The target is the C-terminal domain of a GreA/GreB-type transcription elongation factor protein from Bacteroidota. Its site takes in the N-terminus, a lysine-bearing loop that runs into an acidic helix, and a polar strand-loop-strand segment near the C-terminus. The binder is an antibody Fv, numbered sequentially along each chain. All structures and outcomes here come from computation, and none has been measured by experiment.

Target sequence: MIQAAEQEIVLTTGIYDLIKDHVRRKKVTVEEEEVLKNQLKKAKQVTRKNLPLDVVTIDTKVTVKNKTTNQEEIYTLVAPDRAKRRNNTESILSTIGLALVGCKIGDVIHWNFNTEQKELEIVNVERLV

Starting design: VH: QVQLQQPGTDLVKPGASVKLSCKASGYDFNRRAMHWVKQRPGQGLEWIGNIILLYDKINQNEKFKNKATLTVDKSSSTAYMHLSSLTSEDSAVYYCAIGVFGLKYWGQGTTLTVSS VL: DIVMTQSQKFMSTSVGDRVSVTCKASQNIHTFLAWYQQKPGQSPKALIYSAKNRVSGVPDRFTGSGSGTDFTLTISDVQSEDLTEYFCEQYNSTPPTFGGGTKLEIK

Predicted complex (target, then binder):
């Protein structure tokens, strides 16, 4: 079972709808779908004006500490159509984007990446826009 | 009613190759990873590898990278494992299985006997 | 590779007893551990995932516990059909690896 943060995630209505449509279109594994549907059911939806600055969303640079490797990893999350490998950007709908979105600084996330479990702590969130 | 159907036995000669099959039904074949596991009598279970069909990704145990090749035929919902250069060490029961947090559904296994 | 050790290959018990099967990981696997039952001539059957969570349909007498490196499968009120073999599996890191198994036998 993929395990996300135990606390409610916070999403803008637009990002909530984007994730919901992605799941509805069967673009995630069955296991990912189970986790995401539960997260969406519990999610707090807010306007962008009311989204806390420490919450991961689209167009953020996120620093996580990988508790397994004890290394920091940095992810720049963007809209799906703007994700480019050469720019070191990740789609908000990628496996890592879905694992982090709506979480805040201090949250610890357990997520399955292929056949490897990762435990990630969010240590910084920087809005790029 | 997830089902993974495997042939029960296969007998082959040393040095030959074999292609083991696993026909899936009762779920969306593309949305679950397919795993292969080896079990020799008295020696327990060894994970060979998987295919994550949705992402077209193959992960293999390094121990089996020169022994096993994993493929799928999505049109027939069938997974295959090709074993090459067979020796007596390859005599085992081979399972296909699906799951992410533990392997929840297993085929009945194919007993492969490599004998001269 | 992470080595999973089930130190007891055989354990004797009686119907109605409480028995605990142990499994030790060579490094921290957090809670990414599953338990399986395997009867002779059959494929493995998943019992527990995430160290403590019962698979749907598994009787309440099967309980998983532990985290980190030390894990236990406890069977309370052992039934005759429980006198078979049990394996642990870590899925924290690739490759997933299995314990060598513990056979429960009648005392």
């Amino acid at each position: 079972m993929i395990q996300a943060a135990e606390q409610e995630i916070v999403l803008t209505t637009g990002i909530y709808d984007l994730i919901k449509d992605h799941v509805r279109r069967k673009k995630v594994t069955v296991e990912e779908e189970e986790v995401l549907k539960n997260q969406l059911k519990k999610a707090k939806q807010v306007t962008r004006k009311n989204l806390p600055l420490d919450v991961v969303t689209i167009d953020t640079k996120v620093t996580v500490k990988n508790k397994t490797t004890n290394q920091e990893e940095i992810y720049t999350l963007v809209a799906p159509d703007r994700a480019k490998r050469r720019n070191n950007t990740e789609s908000i709908l990628s496996t890592i984007g879905l694992a982090l979105v709506g979480c805040k600084i201090g949250d610890v996330i357990h997520w399955n990446f292929n056949t490897e479990q990762k435990e990630l702590e969010i240590v910084n969130v920087e809005r790029l826009v | 009613q997830v089902q993974l159907q495997q042939p029960g036995t296969d007998l082959v000669k040393p040095g030959a190759s074999v292609k083991l099959s696993c026909k899936a039904s009762g779920y969306d074949f593309n949305r679950r990873a397919m795993h292969w596991v080896k079990q020799r009598p008295g020696q327990g279970l060894e994970w060979i590898g998987n295919i994550i069909l949705l992402y077209d990704k193959i992960n293999q145990n390094e121990k089996f990278k020169n022994k096993a090749t994993l493929t799928v035929d999505k049109s027939s919902s069938t997974a295959y494992m090709h074993l090459s250069s067979l020796t007596s060490e390859d005599s085992a029961v081979y399972y296909c299985a699906i799951g992410v947090f533990g392997l929840k559904y297993w085929g009945q296994g194919t007993t492969l006997t490599v004998s001269s | 590779d992470i080595v999973m050790t089930q130190s007891q290959k055989f354990m004797s018990t009686s119907v109605g007893d409480r028995v605990s099967v142990t499994c030790k990981a060579s490094q921290n696997i957090h809670t990414f551990l599953a338990w399986y039952q395997q009867k002779p001539g059959q494929s493995p059957k998943a019992l527990i995932y995430s160290a403590k969570n019962r698979v749907s349909g598994v009787p309440d007498r099967f309980t998983g516990s532990g985290s980190g490196t030390d894990f236990t499968l406890t069977i309370s009120d052992v039934q005759s059909e429980d006198l078979t073999e049990y394996f642990c599996e870590q899925y924290n890191s690739t490759p997933p690896t299995f314990g060598g198994g513990t056979k429960l036998e009648i005392k």

At the start, heavy-chain Arg31, Arg32, Leu54 and Tyr55 face the target's stretch from Lys26 to Glu33, and heavy-chain Phe101 rests on the target's Met1 and Ile2. Both chains meet the target's segment from His110 to Glu119.

## Mutant 1: Both chains

Predicted binding strength for the variant with heavy-chain Met34Ile and light-chain Thr31Ile + Asn92Leu + Ser93Thr is higher than for the starting design. In CDR-L3, light-chain Leu92 keeps the asparagine's backbone hydrogen bond with the target's Gln117 and adds packing against the target's Thr68. Light-chain Thr93 hydrogen-bonds to the target's Glu116, where serine had no steady contact. The other two positions make no lasting contact before or after.

Elsewhere, heavy-chain Asn50 and Asn59 gain hydrogen bonds to the target's Thr115 and Asn114 respectively, and heavy-chain Arg31 gains packing on its Thr29. Light-chain Phe32 loses the target's His110, and light-chain Thr94 its bond to Thr115. The new contacts plausibly account for the gain, but no single mutation can be credited. All four carry forward in the running best.

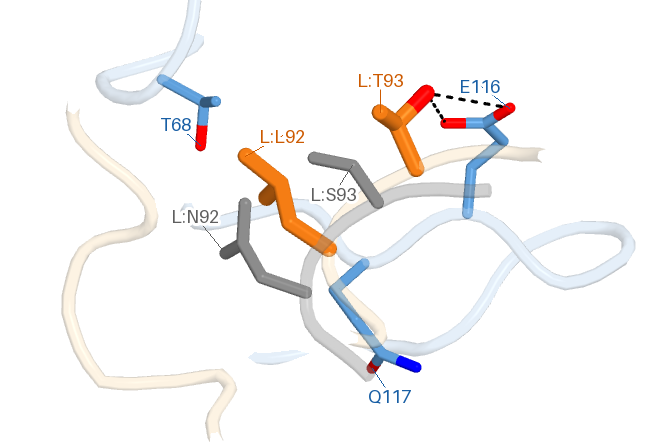
Light-chain Asn92Leu + Ser93Thr with the target's Thr68, Glu116 and Gln117, showing old side chains in gray, new ones in orange and target residues in blue. Only one of the repeated predictions is pictured each time, with dashes for its possible hydrogen bonds; the discussion ignores those that don't recur across predictions.

## Mutant 2: Light-chain position 96

According to the prediction, the light-chain Pro96Leu variant binds the target better than the running best. The proline in CDR-L3 has no steady contact, whereas leucine reaches the target's Thr115. A longer nonpolar side chain probably fills space beside the threonine, though removing proline may also relax the loop. This mutant becomes the running best.

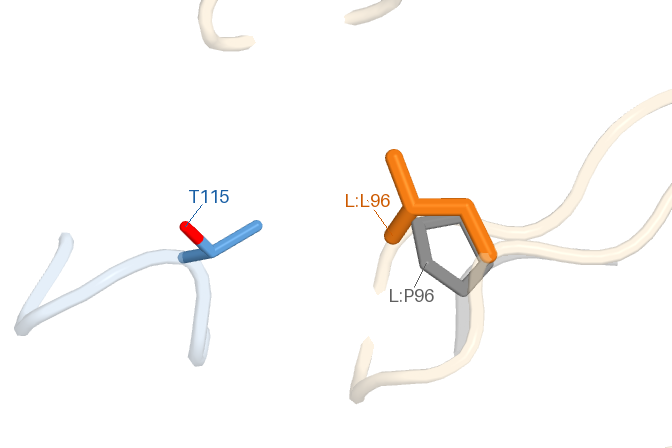
Light-chain Pro96Leu beside the target's Thr115.

## Mutant 3: Three heavy-chain loops and CDR-L3

With heavy-chain Arg31Asn + Leu54Ile + Val100Leu and light-chain Leu92Ile, predicted affinity is far lower than that of the running best. The mutant cannot be placed on the target reliably, so only the old contacts can be read.

Heavy-chain Arg31 packs against the target's Lys26, Thr29 and Val30, hydrogen-bonds to the backbone of its Val28 and Val30, and forms a salt bridge with its Glu33. Asparagine has neither that reach nor that charge, making it a likely culprit. However, the other mutations also alter contact residues, including heavy-chain Leu54 against the target's Lys27 to Thr29. None is kept.

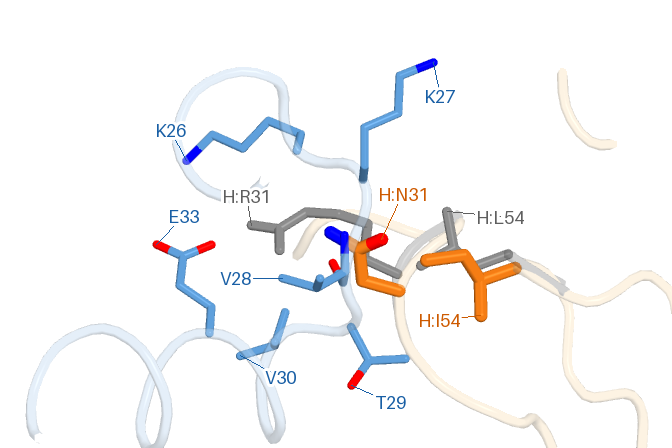
Heavy-chain Arg31Asn + Leu54Ile, laid onto the earlier design's pose, with the target's Lys26 to Val30 and Glu33.

## Mutant 4: Heavy-chain position 31

If heavy-chain Arg31Tyr is made, the binder is expected to bind the target far worse than the running best. Tyrosine keeps the backbone hydrogen bond with the target's Val30 and still lies against its Lys26. It gives up the salt bridge to the target's Glu33, the bond to the Val28 backbone and the packing on Thr29 and Val30. Arginine's network is apparently worth much more than relief from the like charge of that nearby lysine. The arginine stays.

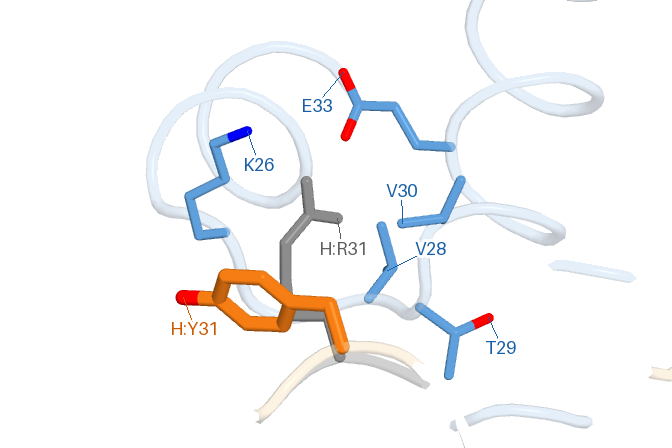
Heavy-chain Arg31Tyr with the target's Lys26, Val28, Thr29, Val30 and Glu33.

## Mutant 5: CDR-H2 and CDR-L3

Heavy-chain Asn50Ser + Ile52Val with light-chain Tyr91Met + Leu92Lys has a roughly neutral influence on predicted binding. The smaller heavy-chain residues do the same jobs, with Ser50 bonding to the target's Thr115 and Val52 packing against its Asn114. Light-chain Met91 only grazes the target's Gln117, on which tyrosine packed. Light-chain Lys92 trades packing on the target's Thr68 for a hydrogen bond and keeps its backbone bond, while light-chain Thr93 loses the target's Glu116. Small gains and losses may cancel, and the running best is unchanged.

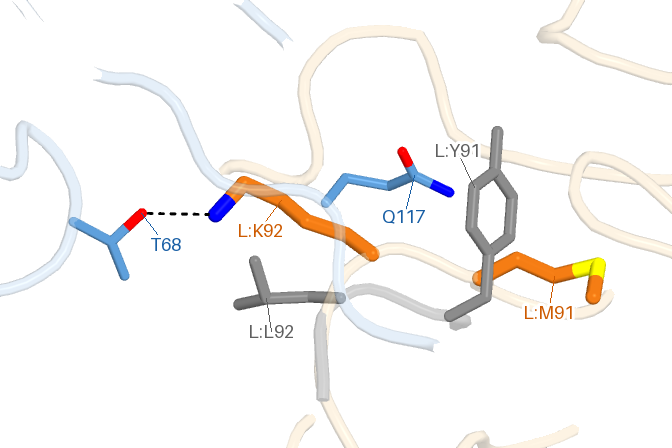
Light-chain Leu92Lys + Tyr91Met with the target's Thr68 and Gln117.

## Mutant 6: CDR-H1, CDR-H3 and CDR-L3

For heavy-chain Arg32Tyr + Val100Leu with light-chain Leu92Ser, the computed call is about the same as the running best. Heavy-chain Tyr32 loses arginine's salt bridge to the target's Glu31, but packs against that residue and still covers its Val30. Heavy-chain Leu100 exchanges packing on the same glutamate for a backbone hydrogen bond, and heavy-chain Phe101 gains contact with it while leaving the target's Met1. Light-chain Ser92 gives up the target's Thr68 but keeps the backbone bond with its Gln117. The new contacts around the glutamate may offset the lost charge pair. Nothing carries forward.

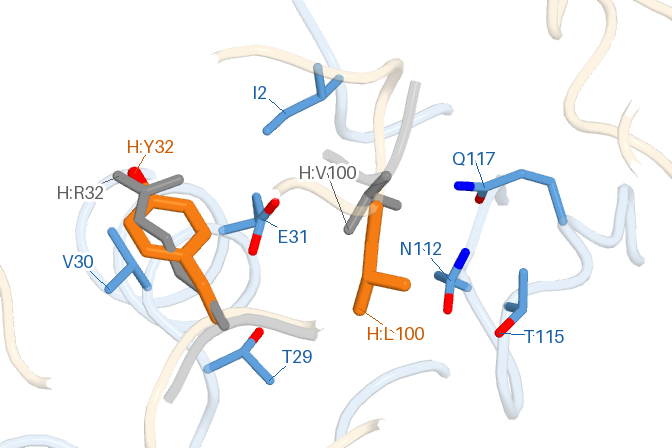
Heavy-chain Val100Leu + Arg32Tyr with target residues including Val30, Glu31, Asn112 and Gln117.

## Mutant 7: CDR-H1, CDR-H2 and CDR-L3

Modelled binding strength for heavy-chain Arg31Ser + Ile52Val + Tyr55Phe with light-chain Thr93Ser is far lower than for the running best. No trustworthy binding arrangement emerges. Heavy-chain Ser31 is too short to replace arginine's network, and heavy-chain Phe55 lacks the hydroxyl that bonds to the target's Glu32. Light-chain Ser93 restores a residue that had no steady contact at the start. Given mutant 4, losing the arginine could be enough, so little can be concluded about the rest. All are dropped.

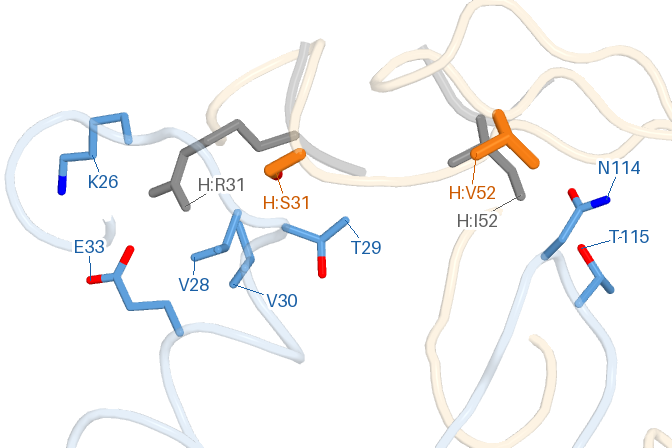
Heavy-chain Arg31Ser + Ile52Val, laid onto the earlier design's pose, with target residues including Val30, Glu33, Asn114 and Thr115.

## Mutant 8: Light-chain position 92

The prediction has the light-chain Leu92Met variant binding about as well as the running best. Methionine, like leucine, packs against the target's Thr68 and keeps the backbone bond with its Gln117. With lysine and serine also tolerated in combinations, this position seems to depend more on its backbone than on a particular side chain. Leucine stays.

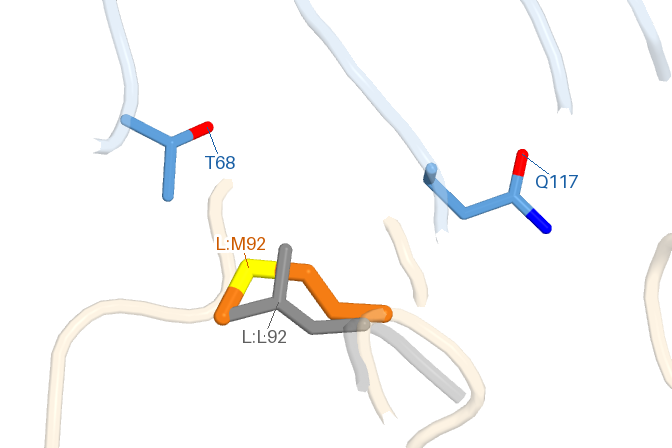
Light-chain Leu92Met with the target's Thr68 and Gln117.

## Mutant 9: Heavy-chain position 59

The heavy-chain Asn59Asp variant's computed affinity is far lower than that of the running best. In CDR-H2, the asparagine hydrogen-bonds to the target's Asn114 and Thr115. Aspartate loses those bonds and puts a negative charge near the target's Glu116, and light-chain Thr94 loses its backbone bond to that glutamate too. The two side chains are almost the same shape, so charge repulsion and the missing amide donor are the likely causes. Asparagine stays.

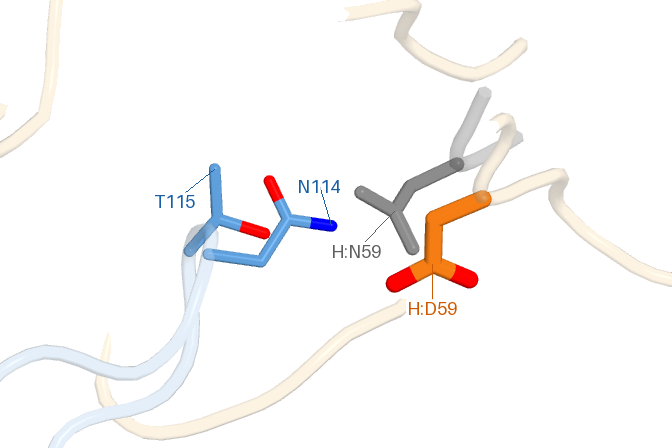
Heavy-chain Asn59Asp with the target's Asn114 and Thr115.

## Mutant 10: Heavy-chain position 101

If heavy-chain Phe101Trp is made, the binder is predicted to bind about as well as the running best. This CDR-H3 phenylalanine packs against the target's Met1, Ile2 and Gln117. Tryptophan keeps the methionine and exchanges the others for the target's Glu31. The larger ring seems to relocate the packing without improving it, and it is not kept.

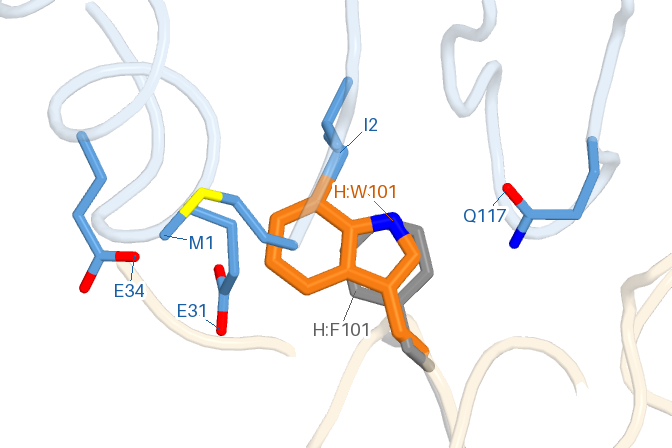
Heavy-chain Phe101Trp with the target's Met1, Ile2, Glu31, Glu34 and Gln117.

## Mutant 11: CDR-H2, CDR-H3 and CDR-L3

Heavy-chain Leu54Met + Phe101Leu with light-chain Leu92Asp + Leu96Met strongly disfavors binding in the prediction. The complex is too uncertain to show new contacts. Heavy-chain Leu101 removes the aromatic ring from the target's N-terminus, and light-chain Asp92 brings negative charge toward the segment bearing the target's Glu116. The methionines replace leucines that pack on the target's Lys27 to Thr29 and on its Thr115. Any of these could contribute, and none carries forward.

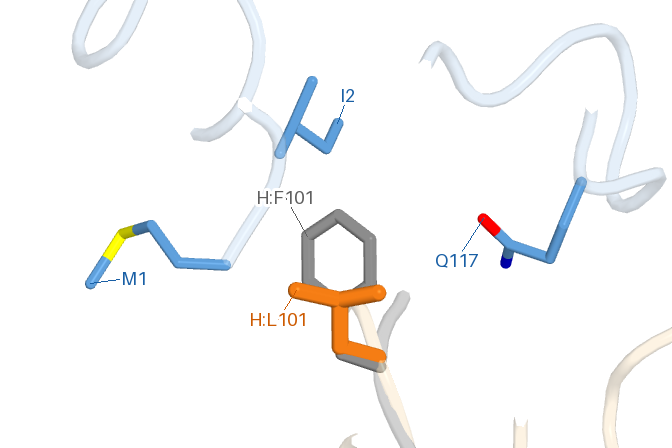
Heavy-chain Phe101Leu, laid onto the earlier design's pose, with the target's Met1, Ile2 and Gln117.

## Mutant 12: Heavy-chain position 32

For heavy-chain Arg32Asn, the predicted call is worse than the running best. Asparagine still packs against the target's Val30 but loses the salt bridge to its Glu31. Heavy-chain Val100 shifts from the target's Asn112 to its Val30, and heavy-chain Phe101 and light-chain Tyr91 both stop packing on its Gln117. Since tyrosine was tolerated in mutant 6, albeit with other mutations, the need may be for a side chain large enough to reach the glutamate, by charge or by packing. Arginine stays.

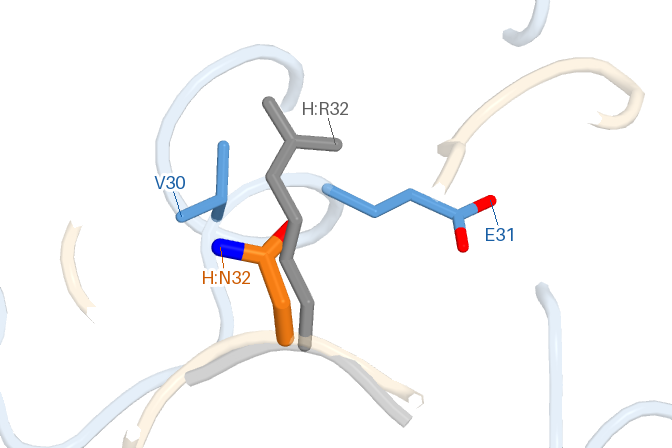
Heavy-chain Arg32Asn with the target's Val30 and Glu31.

## Mutant 13: Positions 52, 54 and 92

Predicted binding strength for heavy-chain Ile52Pro + Leu54Arg with light-chain Leu92Glu is far lower than for the running best. No dependable model of the complex results, so the reasons are conjecture. Heavy-chain Pro52 may distort CDR-H2 where isoleucine packed on the target's Asn114. Heavy-chain Arg54 puts positive charge near the target's Lys27, and light-chain Glu92 again adds acid toward the target's Glu116. The mutations are dropped.

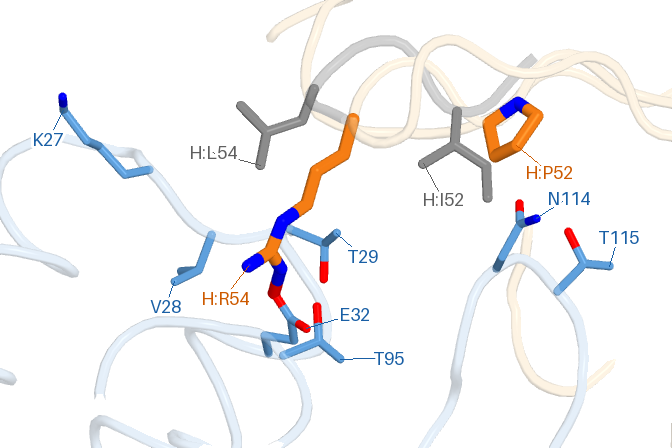
Heavy-chain Leu54Arg + Ile52Pro with target residues including Lys27, Val28, Thr29, Asn114 and Thr115.

## Mutant 14: CDR-H2 and CDR-L1

According to the prediction, the variant with heavy-chain Ile52Val + Leu54Pro and light-chain Phe32Tyr binds better than the running best. Heavy-chain Pro54 packs against the target's Lys27, Val28 and Thr29, as leucine did. Light-chain Tyr32 rests on the target's Gln117, as phenylalanine did, and heavy-chain Val52 makes only marginal contact with its Asn114 and Thr115. These contacts do not explain the gain. Proline might stiffen the loop in a useful shape, but no mutant isolates it. All three mutations carry forward.

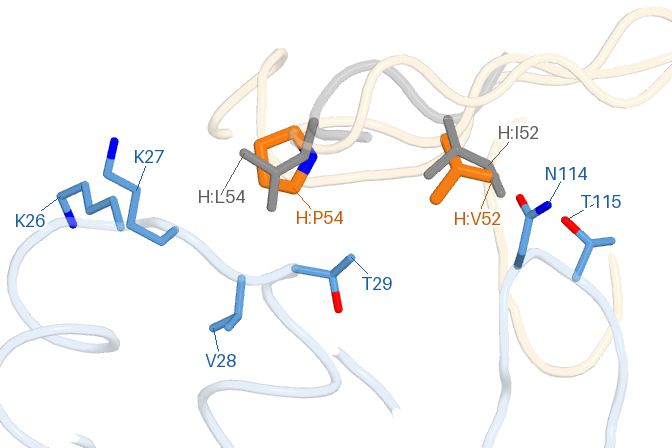
Heavy-chain Leu54Pro + Ile52Val with the target's Lys26 to Thr29, Asn114 and Thr115.

## The final design and what the predictions favor

Mutant 14 is the best overall, predicted to bind far better than the start, with a confidently modelled interface. It carries heavy-chain Met34Ile + Ile52Val + Leu54Pro and light-chain Thr31Ile + Phe32Tyr + Asn92Leu + Ser93Thr + Pro96Leu.

Final design: VH: QVQLQQPGTDLVKPGASVKLSCKASGYDFNRRAIHWVKQRPGQGLEWIGNIVLPYDKINQNEKFKNKATLTVDKSSSTAYMHLSSLTSEDSAVYYCAIGVFGLKYWGQGTTLTVSS VL: DIVMTQSQKFMSTSVGDRVSVTCKASQNIHIYLAWYQQKPGQSPKALIYSAKNRVSGVPDRFTGSGSGTDFTLTISDVQSEDLTEYFCEQYLTTPLTFGGGTKLEIK

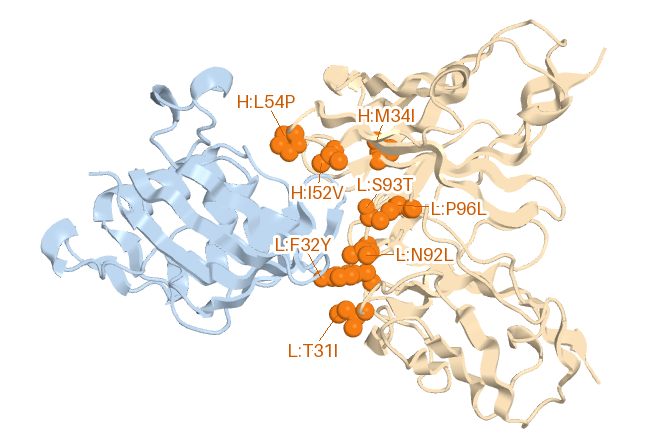
The whole final complex, with the target in pale blue, the binder in pale orange and side chains that differ from the start as orange spheres.

At the target's acidic helix and the loop before it, the predictions favor arginine at heavy-chain 31 and a long side chain, preferably arginine, at heavy-chain 32. Heavy-chain Tyr55 bonds to the target's Glu32 but is never tested alone. Proline or leucine suits heavy-chain 54, and an aromatic ring at heavy-chain 101 covers the target's N-terminus.

Along the target's Asn114 to Gln117, they favor neutral hydrogen-bonding residues, above all heavy-chain Asn59, accompanied by heavy-chain Asn50 and light-chain Thr93 and Thr94. Light-chain 92 supplies a backbone bond and accepts several side chains. Leucine is favored over proline at light-chain 96, although its contact with the target's Thr115 is not evident in the final model.

The clearest things to avoid are replacing heavy-chain Arg31, shortening heavy-chain Arg32 and placing an acid at heavy-chain 59, beside the target's Glu116. Acids at light-chain 92 and arginine at heavy-chain 54 are also suspect, though they appear only alongside other mutations.